A binder for this site on the phage tail assembly chaperone from Lentilactobacillus faced a problem of mixed chemistry. The largely helical surface placed nonpolar side chains beside amides and carboxylates. Covering nonpolar groups releases water favorably, but covering polar ones is costly unless they receive new hydrogen-bond partners.

Target sequence: MAQVNISDFLAENVDSEPATEEVHFKRFKSPFIIKEITNDENDAIQKQATTRHFDKVTRQVVEQTDPAKYAELLVAKSVVQPDLNNAELQKSYGAIAKPTELLKKMLKFSEMNTLSTKVQELSGIGVGLDEVADDVKK

Starting 64-residue minibinder: SKAAKRRRIRTWYLFKMGAYDFDIKLVAAKNPGMSEREVEAEVRREFRRIARRYERLMRLVDAL

Predicted complex (target, then binder):
Amino acid sequence: MAQVNISDFLAENVDSEPATEEVHFKRFKSPFIIKEITNDENDAIQKQATTRHFDKVTRQVVEQTDPAKYAELLVAKSVVQPDLNNAELQKSYGAIAKPTELLKKMLKFSEMNTLSTKVQELSGIGVGLDEVADDVKK
Amino acid sequence: SKAAKRRRIRTWYLFKMGAYDFDIKLVAAKNPGMSEREVEAEVRREFRRIARRYERLMRLVDAL
């Protein structure tokens, strides 16, 4: 077998920049730019969308993740242009400081659907599920 | 690894389940003669299918 050099995987020898993509909407003079979500970012977003409570019936702490909140946070985190934390931008849409709410105010339903689809594709969500099933069949 | 497979499956599931409101609006727009109850029933059927696939995939990973 060919020898694999560990140096090929050192952080200094690997491009760490996330993949990006432009998303053009006719209503905006400049494109949106989205980025690939890292594993750490995804974990943080899932945690942010998760609540914990004590279930008196089972006497256990239960974690519940809100899928709608997760999806909204993921899409907003992926947007690098425009900067959803920009104060001038926030003020122009009603002083909305939460990136998820700002984005919902800025975009029409169809535009949000397009953006969400592009985010899903760029971050590879759902890729390789058939491979999991195939591994078991072997 | 099992952890990576679980993360991939969970990410897909959460994102699909988060699209409920979008799917409701999409089905309604494509079927203007369909009642709100009928639209919701159609989307719920699809989401039950997604939930069953999620559970099956997670059981398969657990068996590895």

The binder's first helix supplied most of the starting interface, and its second lay against the target's C-terminal helix. Nothing was tested at the bench: all structures and effects on binding were a model's predictions. Each step mutated the best design so far, and its mutations were carried forward only if the result improved.

## Step 1: Positions 17, 18 and 25

Met17Tyr, Gly18Ile and Lys25Val altered the first helix. Met17 had rested on target Pro67, Gly18 had grazed target Pro67, Ala68 and Ala71, and Lys25 had lain against target Phe109. Predicted affinity fell sharply, and no reliable binding geometry emerged. Isoleucine may have demanded room that glycine, lacking a side chain, had not needed.

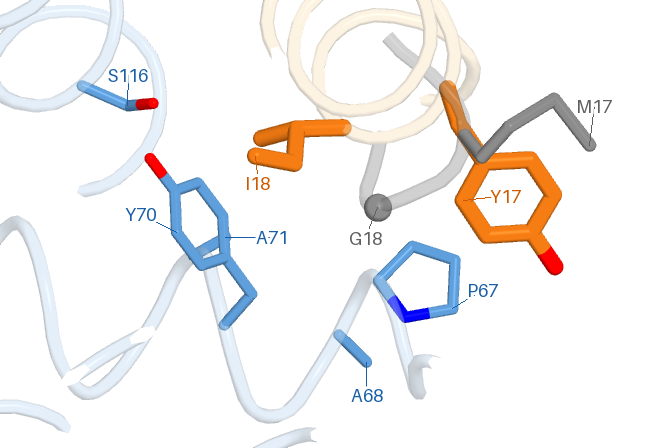
Gly18Ile and Met17Tyr, with old side chains gray and new ones orange, near target Pro67, Ala68 and Ala71 in blue. The close-ups each come from a single predicted structure, whose polar contacts are dashed; only those that persist from model to model count as bonds in the text.

## Step 2: Positions 11, 16 and 22

Thr11Asn changed a residue that hydrogen-bonded to target Asn42 and Gln46 and touched Ile125. Phe22Gln removed a ring from target Phe109 and Met112, while Lys16Asn involved no lasting contact. The set was computed to be unfavorable, leaving the binder's placement uncertain. A polar amide was plausibly a poor cover for the nonpolar patch around target Phe109.

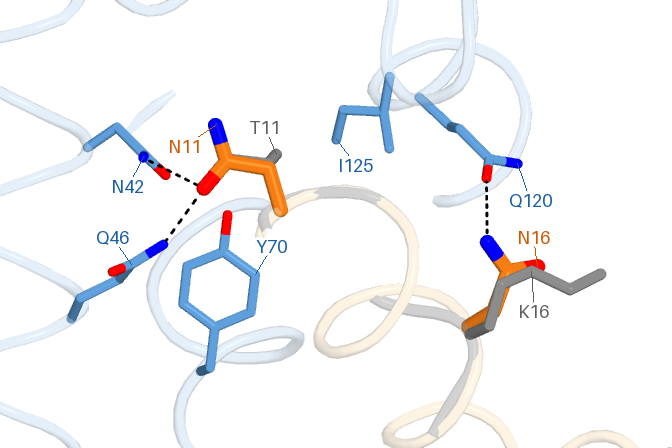
Thr11Asn and Lys16Asn, with target Asn42, Gln46 and Ile125.

## Step 3: Positions 8, 15 and 64

Phe15Trp enlarged a ring seated among target Ala71, Leu74, Ser116, Gln120 and Ile125. Arg8Lys changed a residue that bonded to the backbone of target Gly128 and touched Leu129, and Leu64Gln one that met target Val136. Predicted affinity rose, and all three mutations were kept.

Trp15 preserved the pocket contacts, reached target Val75 and hydrogen-bonded to target Gln120. Lys8 made only glancing contact, and Gln64 stayed on target Val136. The indole, which offers both a broader surface and an NH donor, was the likeliest contributor, although it was not tested alone.

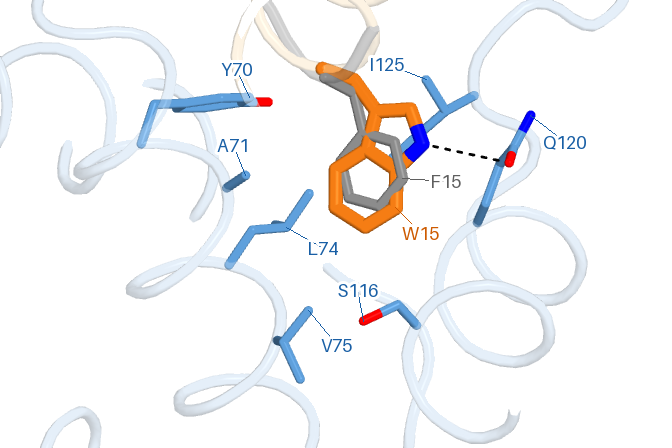
Phe15Trp among target Leu74, Val75, Gln120 and Ile125.

## Step 4: Positions 8, 15 and 64 again

Trp15Phe took the indole from its pocket, Lys8Gln changed a residue brushing target Val127 and Leu129, and Gln64Leu restored leucine beside target Val136. Predicted affinity fell. Gln8 bonded to the backbone of target Val127, but Phe15 lost target Val75 and the hydrogen bond to Gln120, which probably mattered more.

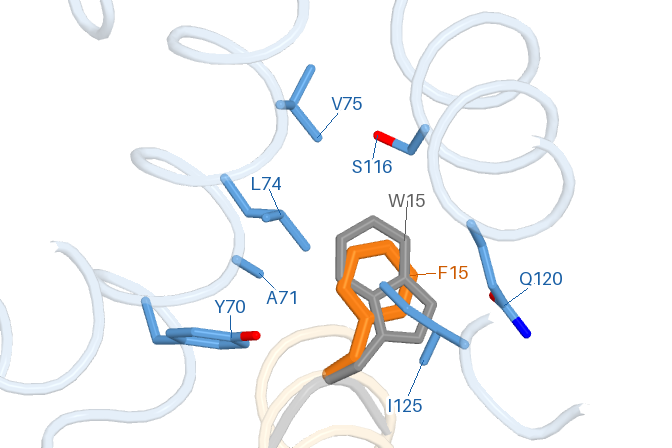
Trp15Phe with target Tyr70, Val75 and Gln120.

## Step 5: Positions 15, 57 and 61

Trp15Arg replaced the pocket residue. On the second helix, Leu57Val shortened a side chain touching target Ala133, and Val61Leu lengthened one skimming target Val132. The combination was computed to be strongly unfavorable, with no dependable model of the complex. Burying arginine's charge in a largely nonpolar pocket would be expected to cost heavily.

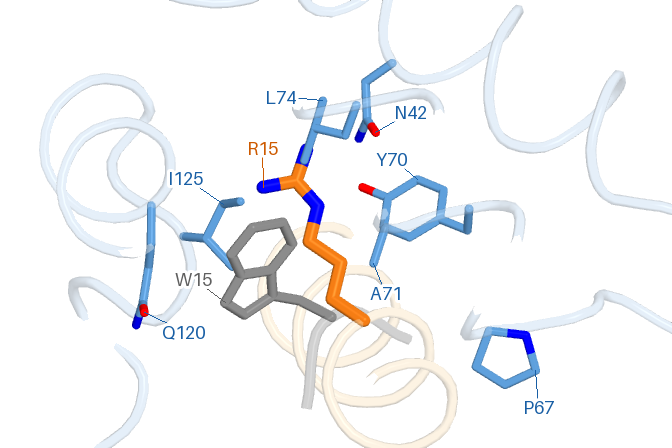
Trp15Arg, overlaid on the earlier design's pose, with target Ala71, Leu74 and Ile125.

## Step 6: Positions 17, 22 and 60

Met17His, Phe22Leu and Leu60Asn each changed a nonpolar contact: Met17 with target Pro67, Phe22 with target Phe109, Met112 and Asn113, and Leu60 with target Val136. A large fall in predicted affinity followed. The binder could not be placed with confidence, perhaps because it had surrendered hydrophobic surface in several places at once.

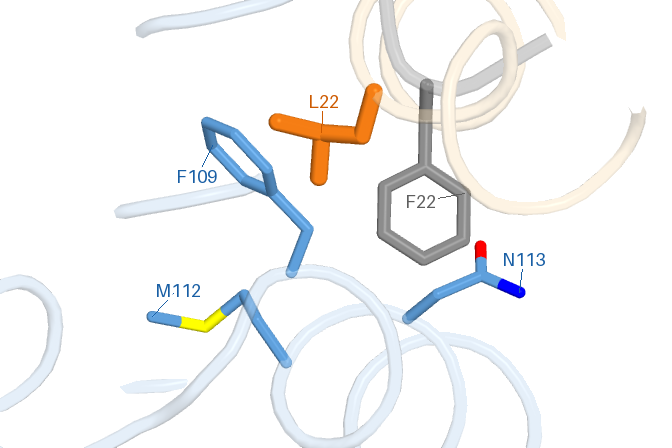
Phe22Leu beside target Phe109, Met112 and Asn113.

## Step 7: Positions 5, 60 and 64

Lys5Pro changed a residue lying on target Val132, while Leu60Lys and Gln64Ile changed neighbors of target Val136. The mutations were computed to be favorable and gave the new best design so far.

Pro5 spanned target Val132 and Val136, Ile64 met target Val136 and Lys137, and Lys60 just reached target Asp134. Better nonpolar coverage of the target's C-terminal helix may explain the gain. Proline usually disrupts helices but is more easily tolerated near their beginning.

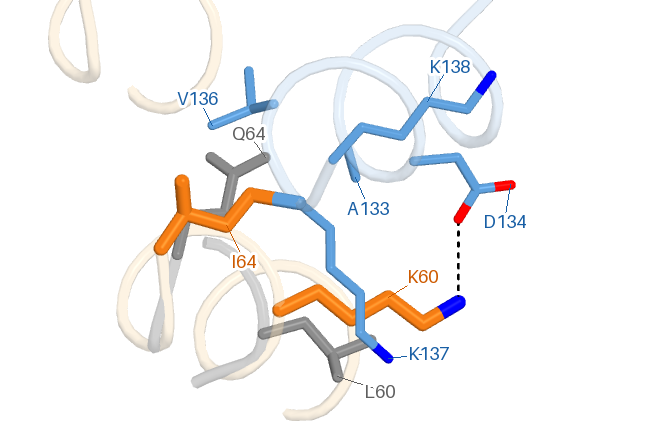
Gln64Ile and Leu60Lys near target Asp134, Val136 and Lys137.

## Step 8: Positions 5, 15 and 22

Pro5Lys removed the proline from target Val132 and Val136, Trp15Phe shrank the pocket ring, and Phe22Met replaced the ring on target Phe109, Met112 and Asn113. Together they lowered predicted affinity. Met22 kept its predecessor's partners, so the likelier causes were Phe15's inability to hydrogen-bond to target Gln120 and Lys5's loss of target Val136.

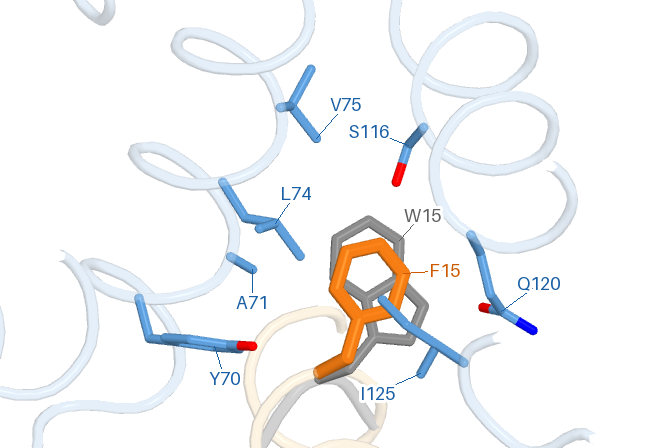
Trp15Phe among target Ala71, Leu74, Val75 and Gln120.

## Step 9: Positions 5, 10 and 22

Phe22Met, facing the target's Phe109 patch, now came with Pro5Met, at target Val132 and Val136, and Arg10Tyr, at a hydrogen bond to target Thr65. The result was computed to be unfavorable. Tyr10 kept that bond, but Met22 lost target Met112 and Met5 found no stable partner. Lys8 also left target Val132, and Ile64 left target Lys137, suggesting a looser hold on that helix.

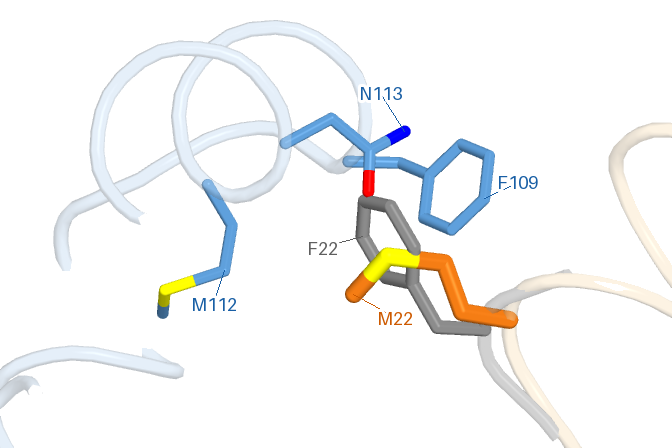
Phe22Met with target Phe109, Met112 and Asn113.

## Step 10: Positions 10, 11 and 15

Arg10Trp changed the partner of target Thr65, Thr11Asn that of target Asn42, Gln46 and Ile125, and Trp15Phe the pocket residue. Predicted affinity dropped steeply. Trp10 bonded to target Gln46 instead, Asn11 kept its hydrogen bonds but left target Ile125, and Phe15 lost target Val75, Ser116 and the bond to Gln120. These neighboring losses probably added up.

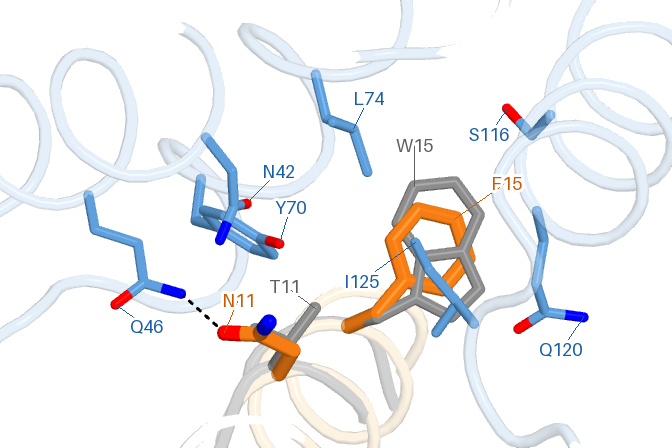
Trp15Phe and Thr11Asn near target Asn42, Gln46, Gln120 and Ile125.

## Step 11: Positions 8, 11 and 22

Thr11Ala removed the hydroxyl bonded to target Asn42 and Gln46, and Phe22Trp enlarged the ring on the target's Phe109 patch. Lys8Arg changed a residue that bonded to the backbone of target Val127 and touched Leu129 and Val132. This set was computed to be highly unfavorable. Ala11 scarcely reached the target, Trp22 retained only target Phe109, and Arg8 lost target Leu129. Leaving the target's amides without their partner probably contributed.

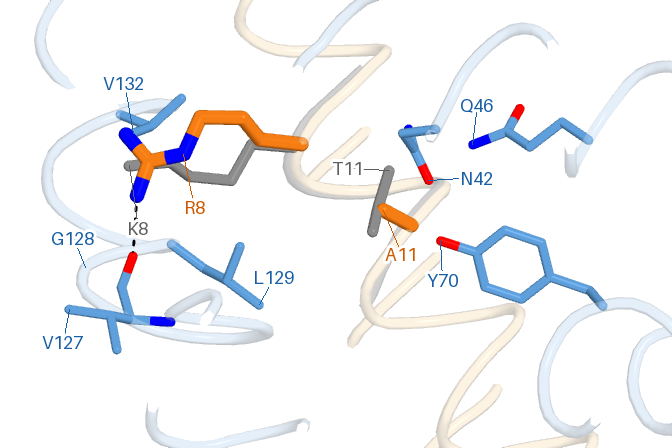
Lys8Arg and Thr11Ala with target Asn42, Gln46, Val127 and Val132.

## Step 12: Positions 7, 14 and 57

Leu14Ile reshaped a side chain nestled among target Gln46, Thr65, Pro67 and Tyr70. It came with Arg7Val, at a light contact with target Asp43, and Leu57Gly, at target Leu129. Predicted affinity fell greatly, and the modelled complex was unreliable. Glycine and beta-branched residues favor helices less than the residues they replaced, so the binder's fold may have suffered.

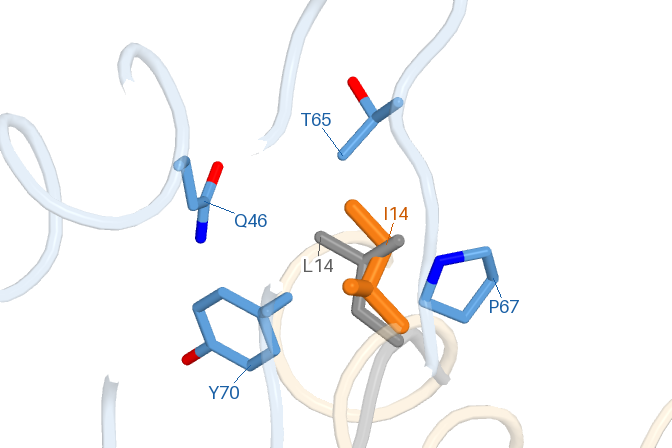
Leu14Ile, superimposed on the earlier design's pose, with target Gln46, Thr65, Pro67 and Tyr70.

## Step 13: Positions 7, 22 and 57

Arg7Lys retained the charge near target Asp43, Phe22Tyr added a hydroxyl at the target's Phe109 patch, and Leu57Ala trimmed the residue on target Leu129. The computed effect was very unfavorable. With no trustworthy geometry, the cause remained open, though a buried hydroxyl or lost leucine packing could have contributed.

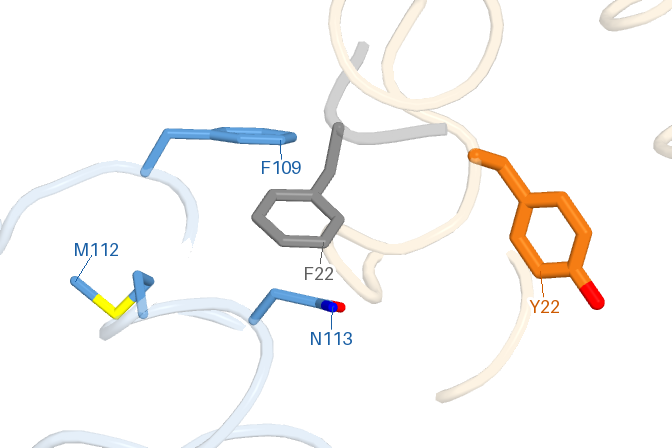
Phe22Tyr, placed on the earlier design's pose, beside target Phe109, Met112 and Asn113.

## Step 14: Positions 11, 22 and 47

Thr11Gln lengthened the partner of target Asn42, Gln46 and Ile125. Phe22Met put a flexible chain on target Phe109, Met112 and Asn113, and Phe47Tyr changed a second-helix residue without persistent target contact. Predicted affinity rose, and the three mutations were carried forward.

Gln11 hydrogen-bonded to target Asn42 and Tyr70 while still touching Ile125. Met22 held the same patch, Leu26 gained target Asn113, and Tyr47 stayed off the interface. Glutamine's reach plausibly helped. Methionine had also appeared in two unfavorable sets, so it seemed tolerated, with no clear benefit of its own.

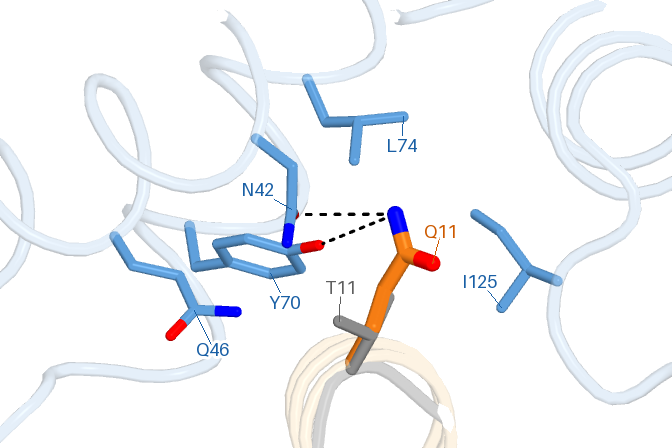
Thr11Gln among target Asn42, Gln46, Tyr70 and Ile125.

## Step 15: Positions 9, 11 and 26

Gln11Glu placed a charge on the partner of target Asn42, Tyr70 and Ile125. Ile9Val shortened a residue grazing target Leu129 and Ala133, and Leu26Val one resting on target Phe109 and Asn113. Predicted affinity fell markedly. Glu11 kept only target Asn42, and Val26 only target Phe109. A carboxylate lacks glutamine's donor group and is harder to remove from water, which may account for part of the loss.

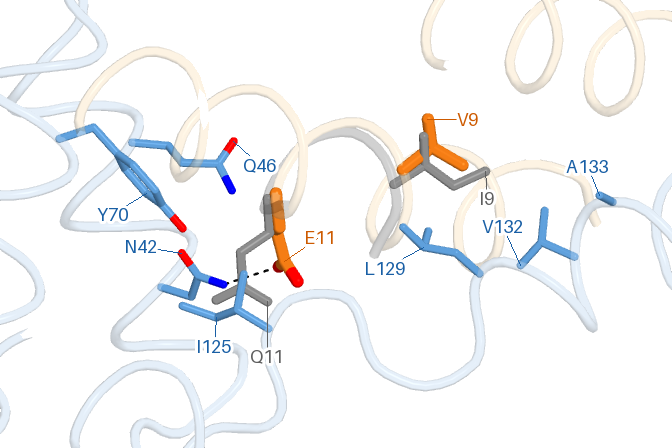
Gln11Glu and Ile9Val with target Asn42, Tyr70 and Leu129.

## Step 16: Positions 9, 12 and 15

Trp12Lys removed an indole from target Gly126 and Leu129, and Trp15Met removed the one in the pocket. Ile9Tyr enlarged a marginal neighbor of target Leu129 and Ala133. The mutations were computed to be severely unfavorable and yielded no convincing complex, probably because so much aromatic surface had gone.

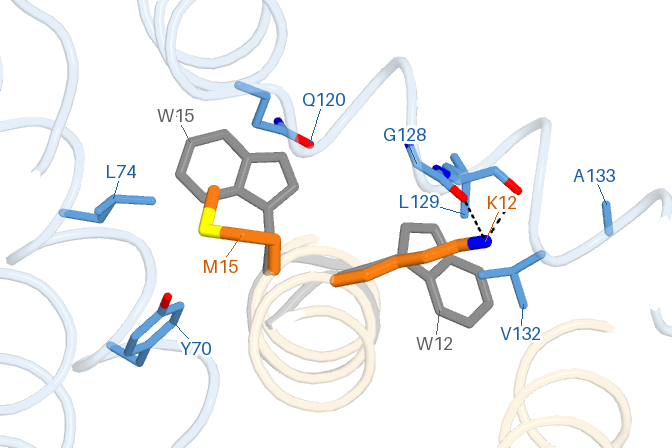
Trp15Met and Trp12Lys near target Leu74, Gln120 and Leu129.

## Step 17: Positions 7, 14 and 61

Arg7Thr replaced a residue that now formed a salt bridge with target Asp43. Leu14Ala cut back the side chain on target Gln46, Thr65 and Tyr70, and Val61Thr added polarity against target Ala133 and Val136. Predicted affinity fell far below that of the best design so far. No clear binding mode remained, consistent with losing charge pairing and nonpolar packing together.

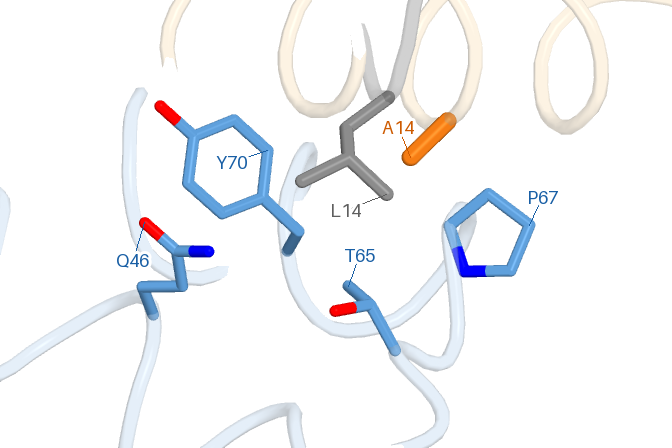
Leu14Ala with target Gln46, Thr65 and Tyr70.

## Step 18: Positions 11, 25 and 60

Gln11Leu removed the amide bonded to target Asn42 and Tyr70. Lys25Ile changed a contact with target Phe109, and Lys60Tyr replaced a lysine now paired with target Asp134. The outcome was computed to be strongly unfavorable, and the binder's position was unresolved. Leucine could not supply the hydrogen bonds, nor tyrosine the salt bridge, and either loss may have mattered.

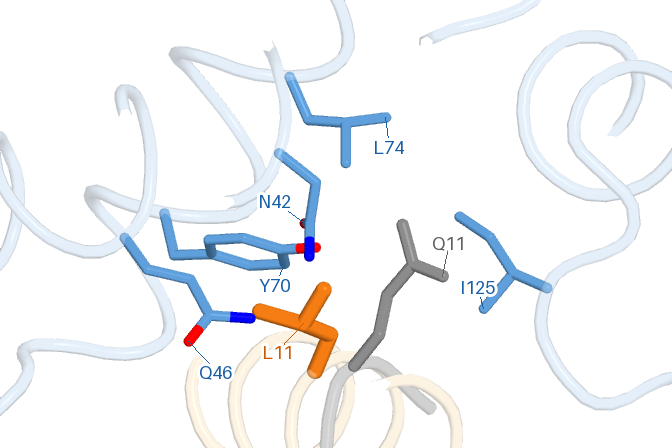
Gln11Leu, overlaid on the earlier design's pose, with target Asn42, Tyr70 and Ile125.

## What the predictions favored

The best design overall came from step 14, with predicted affinity far above that of the start. It carried Lys5Pro, Arg8Lys, Thr11Gln, Phe15Trp, Phe22Met, Phe47Tyr, Leu60Lys and Leu64Ile.

Final sequence: SKAAPRRKIRQWYLWKMGAYDMDIKLVAAKNPGMSEREVEAEVRREYRRIARRYERLMRKVDAI

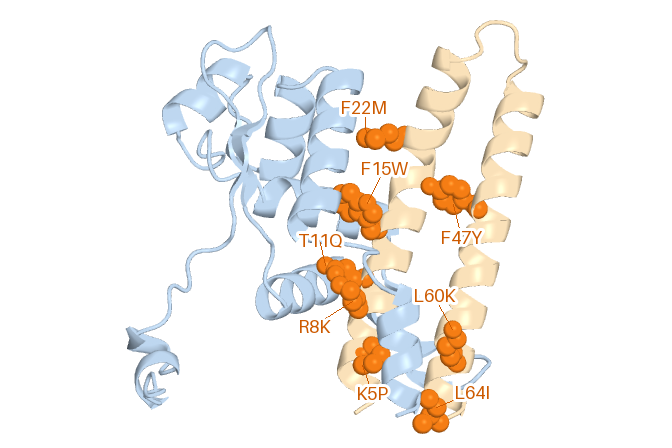
The final complex, with the target pale blue, the binder pale orange and side chains that differ from the start as orange spheres.

Because mutations came in groups, preferences at single positions remained inferences. The predictions most consistently favored tryptophan at binder position 15, filling the pocket by target Leu74 and Val75 while bonding to Gln120. Position 11 suited a neutral polar side chain that could bond to target Asn42 and still touch Ile125, as glutamine and threonine did. The binder's Trp12 and Leu14 supplied the surrounding packing, and methionine or phenylalanine at position 22 covered the target's Phe109 patch.

Toward the edges, the favored design set Pro5, Leu57, Val61 and Ile64 against the nonpolar face of the target's C-terminal helix, with Arg7 and Lys60 opposite target Asp43 and Asp134. The predictions disfavored sets that put charge at binder positions 11 or 15, removed hydrogen bonding at 11, added bulk at 18, or trimmed the nonpolar side chains at 14 and 57.